Editing a nanobody against a bacterial PemK/MazF family toxin

The target, a toxin from a type II toxin-antitoxin system: MDKLNFGDIVLLKFPFTDTKTFKKRPALIINDLNDDDVIVCRITSKIYKTPFDVYIDNWEKSGLRLPSVIRVHKLATLEKDMVEIVMGKIHNSLKEKIRTIITKLTD

The starting nanobody: EVQLVESGGGLVQPGGSLTLSCAASGFTDRIDLTAWYRQAPGKKRELVAFIAYAGPTNYMDSVKGRFTISRDNAKNSVYLQMNSLRAEDTAVYYCAAFEFVEGSSSWGQGTLVTVSS

Here is the predicted structure of the unmutated complex.
């Protein structure tokens, strides 16, 4: 599996483990753990405005059809082979906002 | 829901060209991404190319510069132009559509491409 980078937008083969249904939805790569795993967080077209949600203002340039948010607090560790497609990446300006939010998750 | 029908497969000599078509019907305005996959005998299915609703495309490394994915919204169709075909391109080619709101996928039945002398 090629290295996945922070900011990559991917389509997962399976949903996050907190649901019983298999649904294919986009997610953001947070970190490639340099083993068989990656850390991801959810991307959704349901617009949440919590302090942990990041709006993607250029969603179309990131390969998304609808206005979307990154739910930074909805983290999961997954096997890399759960990644079906690397469909795009977020703009670099969003990376700093996400880093700030990740720092705050331990406050 | 979306129904997909592939066409355009066939027998072609190395160096030749084919155009595959993927015609979509149903709720086609909800498709977030359309992709071509292929599966050769005894091999795992692999992603060949995709086109996102917003326009971005991508290709597997071995087909870059030879294959082009495109979309005709008026015909609800996605195409794969395959040029400079090689024996290793022989496979059944599948079209898939992904809908992120529902979290679902739809698949066609496949079209066979054979590249042989």
């Amino acid at each position: 599996m090629d290295k996945l980078n922070f900011g990559d937008i991917v389509l997962l083969k399976f949903p996050f483990t907190d649901t019983k249904t298999f649904k294919k939805r986009p997610a953001l790569i947070i970190n490639d753990l340099n083993d068989d795993d990656v850390i991801v967080c959810r991307i959704t077209s349901k617009i949440y405005k919590t302090p942990f949600d990041v709006y993607i203002d250029n969603w179309e340039k990131s390969g998304l059809r609808l206005p979307s948010v990154i739910r930074v607090h909805k983290l999961a560790t997954l096997e890399k082979d759960m990644v079906e497609i690397v469909m795009g990446k977020i703009h670099n300006s969003l990376k700093e906002k996400i880093r700030t939010i990740i720092t705050k998750l331990t406050d | 829901e979306v129904q997909l029908v592939e066409s355009g497969g066939g027998l072609v000599q190395p160096g030749g060209s084919l155009t595959l078509s993927c015609a979509a019907s149903g709720f086609t305005d909800r498709i977030d991404l359309t992709a071509w996959y292929r599966q050769a005998p005894g091999k795992k299915r692999e992603l060949v190319a995709f086109i996102a609703y917003a326009g971005p495309t991508n290709y597997m490394d071995s087909v870059k510069g030879r294959f082009t994915i495109s979309r005709d919204n008026a015909k609800n169709s996605v195409y794969l132009q395959m040029n400079s075909l090689r024996a290793e391109d022989t496979a059944v080619y599948y079209c898939a559509a992904f809908e992120f709101v529902e979290g679902s996928s739809s698949w066609g039945q496949g079209t066979l491409v054979t590249v042989s002398s």

The site was mostly strand: a hydrophobic patch of target L11, P26, I85 and M87, bordered by K24, R25 and E84, with a loop carrying G63 and R65 alongside. The nanobody laid F98 and F100 of CDR3, F50 of CDR2 and L33 of CDR1 on the patch, while its D32 formed a salt bridge with target R65. Numbering is sequential along each chain and follows no antibody scheme. Every structure here was predicted, and each verdict on binding was computed from the modelled interface, not measured.

Candidate 1. A52N with G103L was predicted to be severely damaging. In the parent, binder A52 rested on target G63, and G103 in CDR3 shared a main-chain hydrogen bond with target K24. The edited nanobody could not be placed reliably, so there were no new contacts to interpret, and neither edit could be blamed alone.

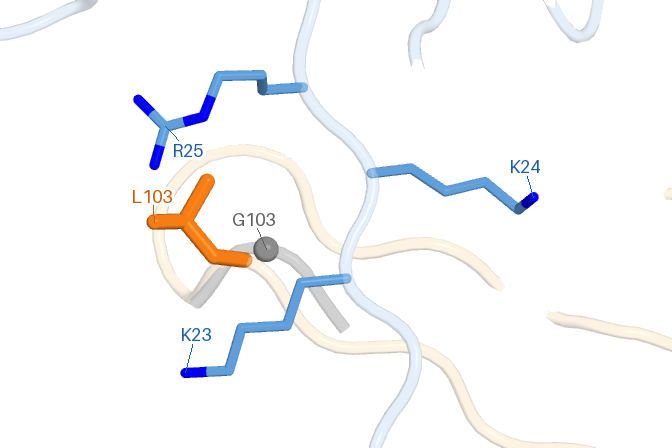
G103L beside target K23, K24 and R25, with the old side chain gray, the new one orange and target residues blue. Here and below, any dashes link polar atoms that lie close in one sampled model; a bond that most other predictions lack is treated as absent in the text.

Candidate 2. F50Y with E102D came out far behind in the prediction. Binder F50 had covered target I85, V86 and M87; the tyrosine kept I85 and hydrogen-bonded to the V86 backbone, but lost M87. D102 in CDR3 gained a backbone hydrogen bond with target K23. The new polar contacts may have been poor compensation for lost hydrophobic packing.

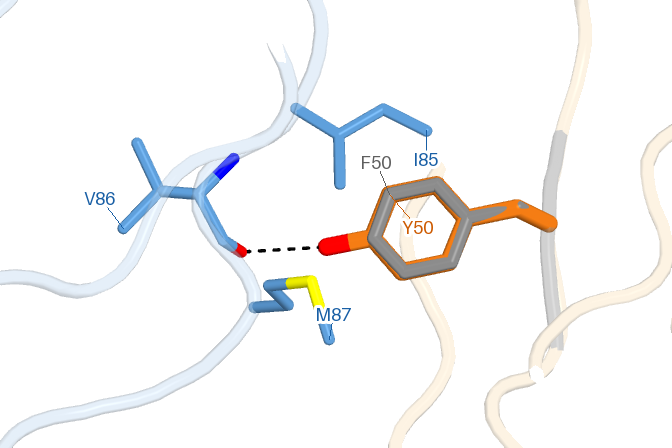
F50Y with target I85, V86 and M87, the old binder laid onto the new pose.

Candidate 3. D29E was predicted to be tolerated, without benefit, and was not kept. Either acid at this CDR1 position only grazed target R65, so the extra methylene presumably had little to act on.

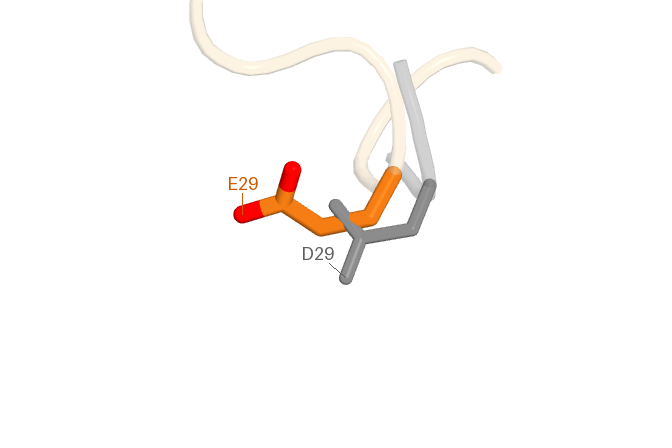
D29E, with no target residue near enough to draw.

Candidate 4. G103W with S104Q was much less likely to bind, by the model. These CDR3 residues had both lain by target K24, the glycine bonded to its backbone and the serine just brushing it. No dependable pose emerged. The larger side chains may have disturbed this close approach of the two chains.

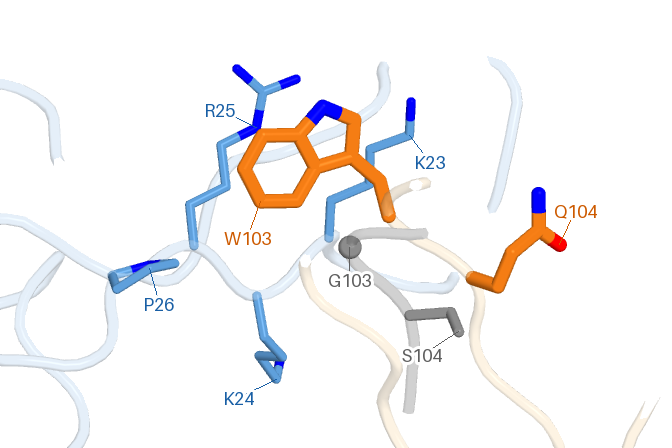
G103W and S104Q with target K23, K24, R25 and P26.

Candidate 5. F98V with E99Y was predicted to be very harmful. Binder F98 had lain against target L11, K24 and I85, whereas E99 scarcely reached K24. The model settled on no convincing complex. Valine plausibly could not fill the space of the ring, although the tyrosine may also have contributed.

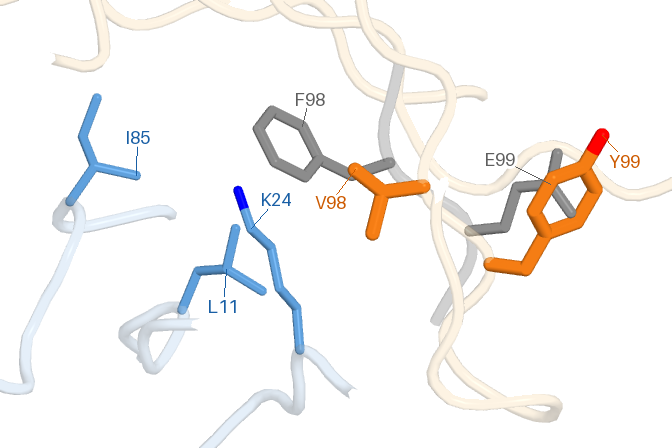
F98V and E99Y with target L11, K24 and I85.

Candidate 6. F100V with G103Y fell far behind the parent in the prediction. Binder F100 had spanned target L11, P26 and M87 and made a backbone hydrogen bond with R25. The new placement was too uncertain to read. Either shrinking that aromatic or replacing the glycine next to target K24 could have unseated CDR3.

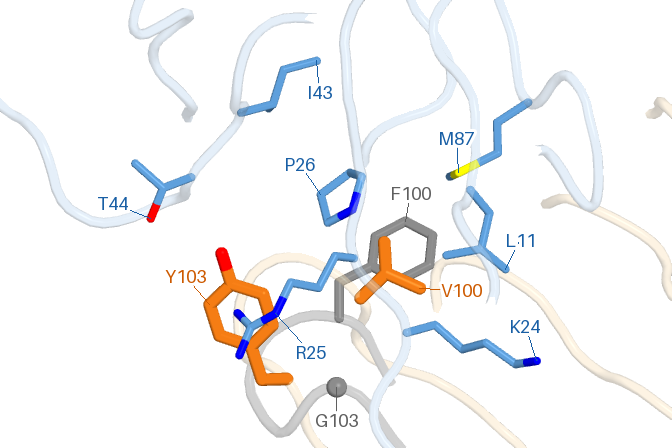
F100V and G103Y with target residues including L11, K24, P26 and M87.

Candidate 7. I31E with E102M was predicted to be strongly damaging. Binder I31 had only skimmed target R65, and E102 was equally marginal at target K23 and R25. Even so, the model could no longer position the nanobody with confidence, which such faint contacts did not explain.

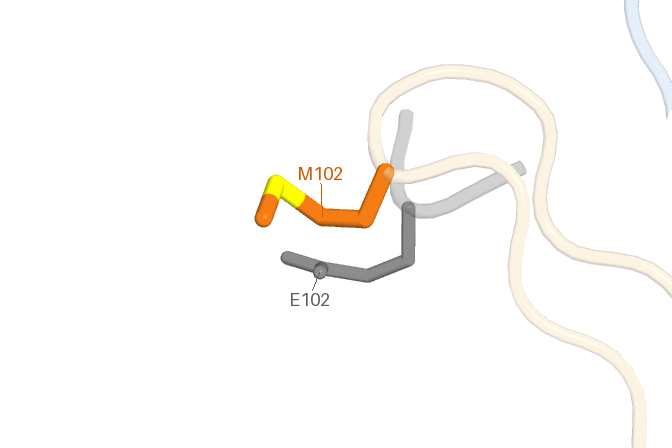
E102M, with no target residue close enough to show.

Candidate 8. F50I with S105E came out ahead in the prediction and became the parent. Binder I50 held target I85 and M87 but gave up V86, and E105 in CDR3 lay at the fringe, near target F22 and K24. Framework Y37 and L47 now pressed on target E84, and N58 on I85, while binder L33, F98 and V101 shed some contact. The smaller hydrophobe may have let the framework settle closer, or the added acid may have suited the lysine-rich strand; the two edits were never separated.

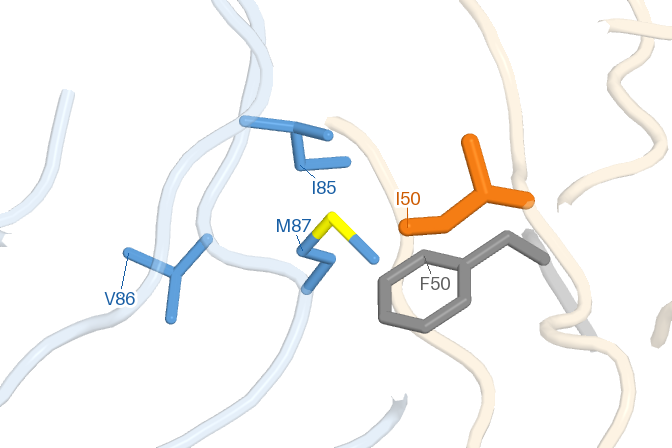
F50I with target I85, V86 and M87.

Candidate 9. G103L alone was predicted to be advantageous and was carried forward. In this parent, binder G103 no longer bonded to target K24 and only grazed K23 and R25. Leucine reached target F16 and K23, offering a nonpolar partner for the ring and the lysine's aliphatic stem, and binder F100 gained packing against R25. The same edit had been part of candidate 1, so its value apparently depended on the surrounding sequence, perhaps through how CDR3 sat.

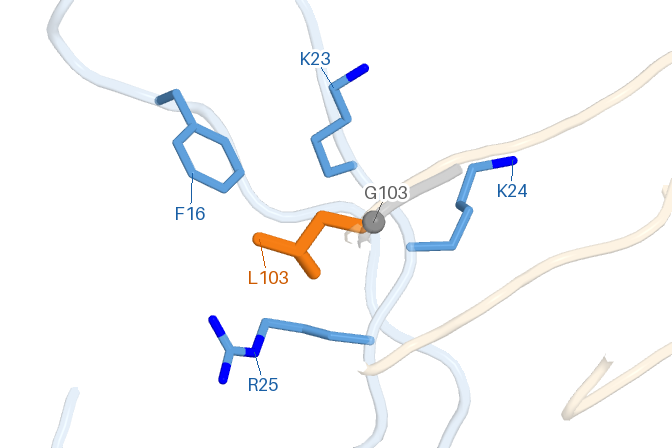
G103L with target F16, K23, K24 and R25.

Candidate 10. D29E with Y53H came out level in the prediction, and the parent stayed. Binder E29 remained at the edge of target R65, while H53 in CDR2 leaned on that arginine as the tyrosine had. Either flat ring seemed an adequate partner.

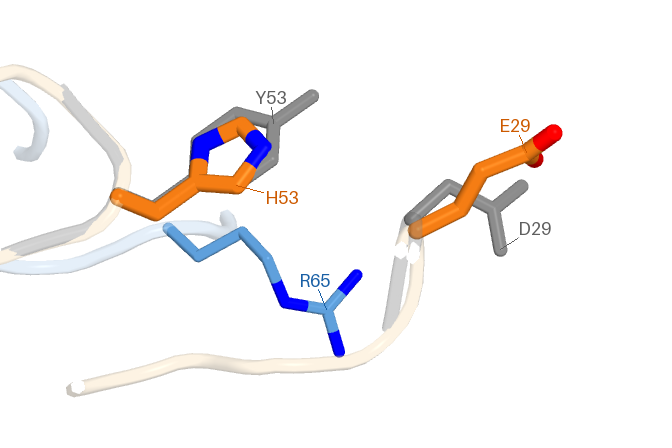
Y53H and D29E with target R65.

Candidate 11. A52V with Y53N was predicted to be harmful. Binder V52 kept target G63 and added M87, and N53 still met R65, but L103 lost target F16. Removing the ring beside the arginine was a plausible cost, though the branched valine could also have been responsible.

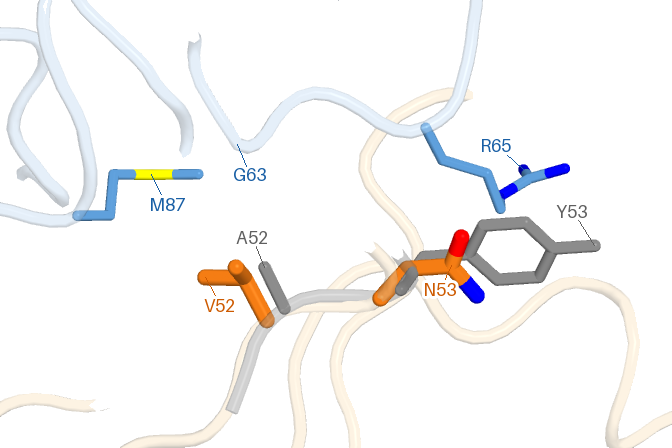
A52V and Y53N with target G63, R65 and M87.

Candidate 12. Y53H by itself was predicted to be harmless, but brought no gain and was dropped. The histidine preserved the packing against target R65, although binder L103 slipped off target K23. This suggested that the tyrosine hydroxyl was dispensable.

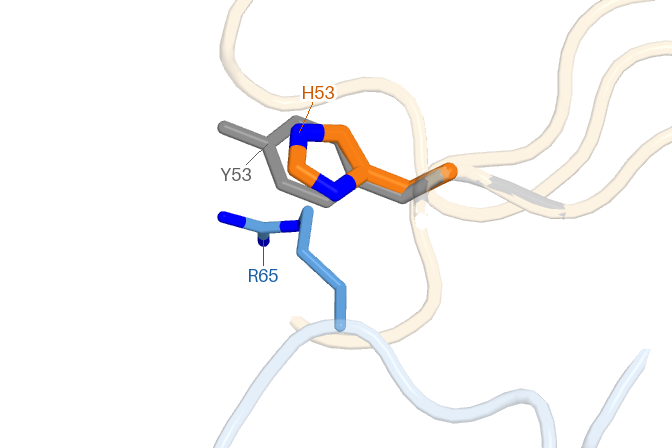
Y53H with target R65.

Candidate 13. A52N was about as likely to bind as the parent, by the model, and was not retained. Where alanine had simply rested on target G63, asparagine also hydrogen-bonded to the backbones of G63 and M87, and binder L33 gained contact with M87. The new bonds may only have repaid the cost of stripping water from the amide.

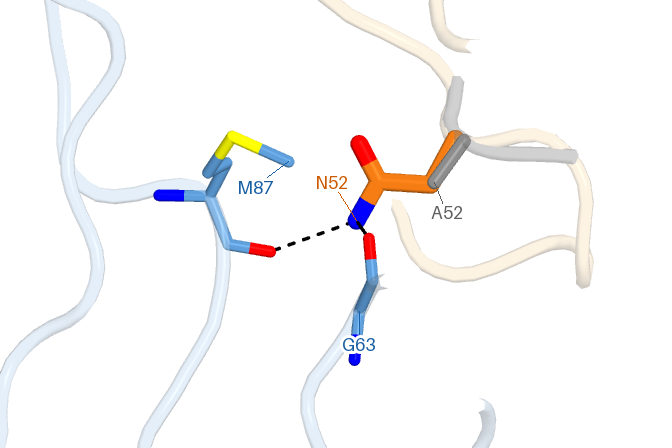
A52N with target G63 and M87.

Candidate 14. D29E with A52N was predicted to be tolerated, leaving the parent in place. Binder N52 again bonded to the target backbone at G63 and M87, and E29 stayed peripheral. Binder L103 traded its contact with target F16 for a backbone hydrogen bond with K23, so losing F16 was not always costly.

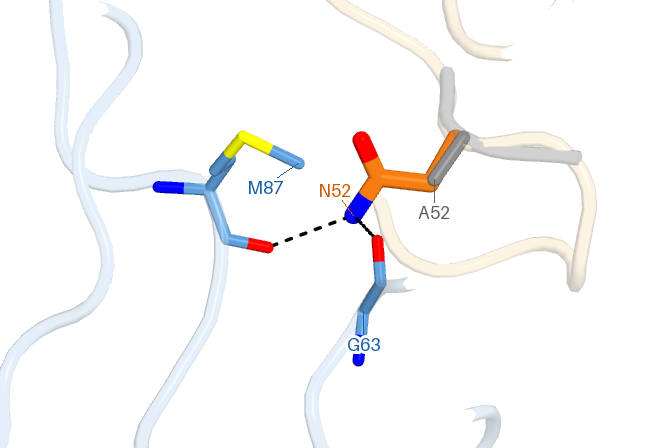
A52N next to target G63 and M87.

Candidate 15. A52N with Y53H finished even with the parent in the prediction and was set aside. Binder N52 reached the main chain of target G63 and M87, and H53 took over the tyrosine's contact with R65. Edits that were neutral separately stayed neutral together.

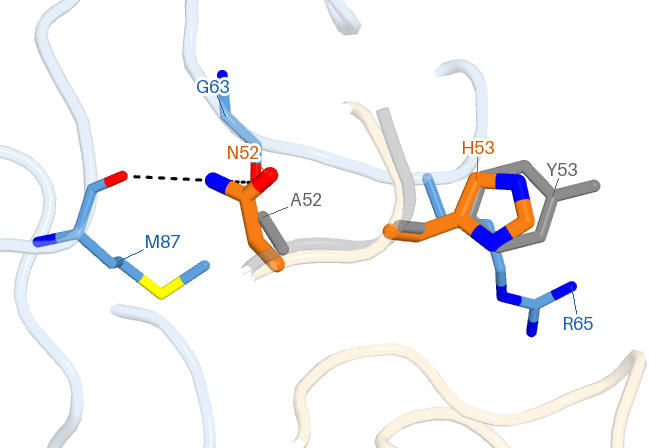
A52N and Y53H with target G63, R65 and M87.

Candidate 16. A52N with P56N was predicted to be helpful, and both edits were kept. Binder N52 sat on target G63 and hydrogen-bonded to the M87 backbone. Binder P56 had only brushed target E60, G63 and M87, and N56 was similarly loose near K61 and G63; binder A54 lost target E60. Since A52N alone had been neutral, P56N appeared to make the difference, at least alongside N52. Its contacts did not show why, though removing proline may have relaxed CDR2.

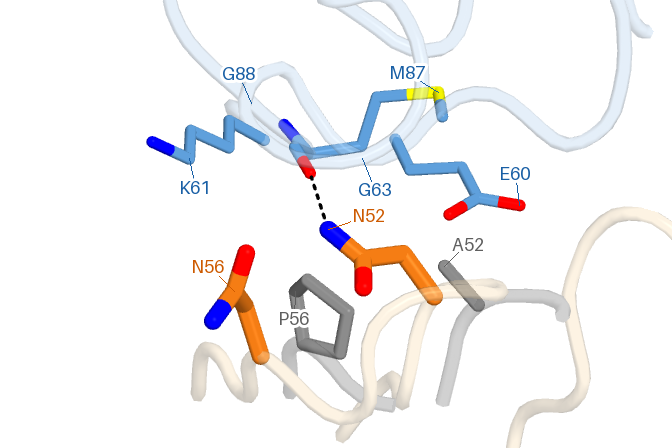
A52N and P56N with target E60, K61, G63, M87 and G88.

Candidate 16 was the best design overall. Carrying F50I, A52N, P56N, G103L and S105E, it came out far ahead of the start in the prediction, with a confidently modelled interface.

Its sequence: EVQLVESGGGLVQPGGSLTLSCAASGFTDRIDLTAWYRQAPGKKRELVAIINYAGNTNYMDSVKGRFTISRDNAKNSVYLQMNSLRAEDTAVYYCAAFEFVELSESWGQGTLVTVSS

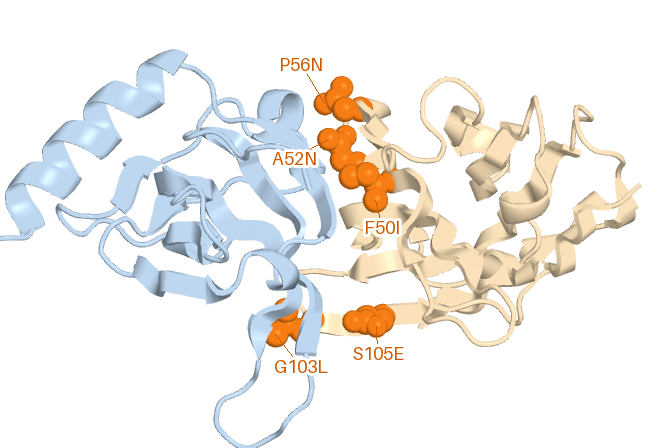
The final complex, with the target pale blue, the binder pale orange and side chains that differ from the start as orange spheres.

On this target, the predictions favored hydrophobic cover for the strands: binder F100 over target L11, P26 and M87, F98 against K24, and L33, L47 and I50 around L11, I85 and M87. Once I50 and E105 were present, they also favored leucine at binder 103, reaching target F16 and K23. Around this core, the best design held target R65 with the acid D32 and a ring at 53, where tyrosine and histidine served equally. Binder Y37 hydrogen-bonded to target K24 and E84, and N52 and N58 to the target backbone, although binder positions 32, 33, 37, 47 and 58 were never varied. Asparagine was preferred to proline at binder 56 when paired with N52.

The predictions disfavored designs with valine at binder 52, 98 or 100, tyrosine at 50, asparagine at 53, I31E with E102M, or a bulky residue at 103 in the starting background. Each of these came from paired edits, so they mark combinations to avoid more firmly than individual residues. Extra hydrogen bonds alone did not reliably improve predicted binding.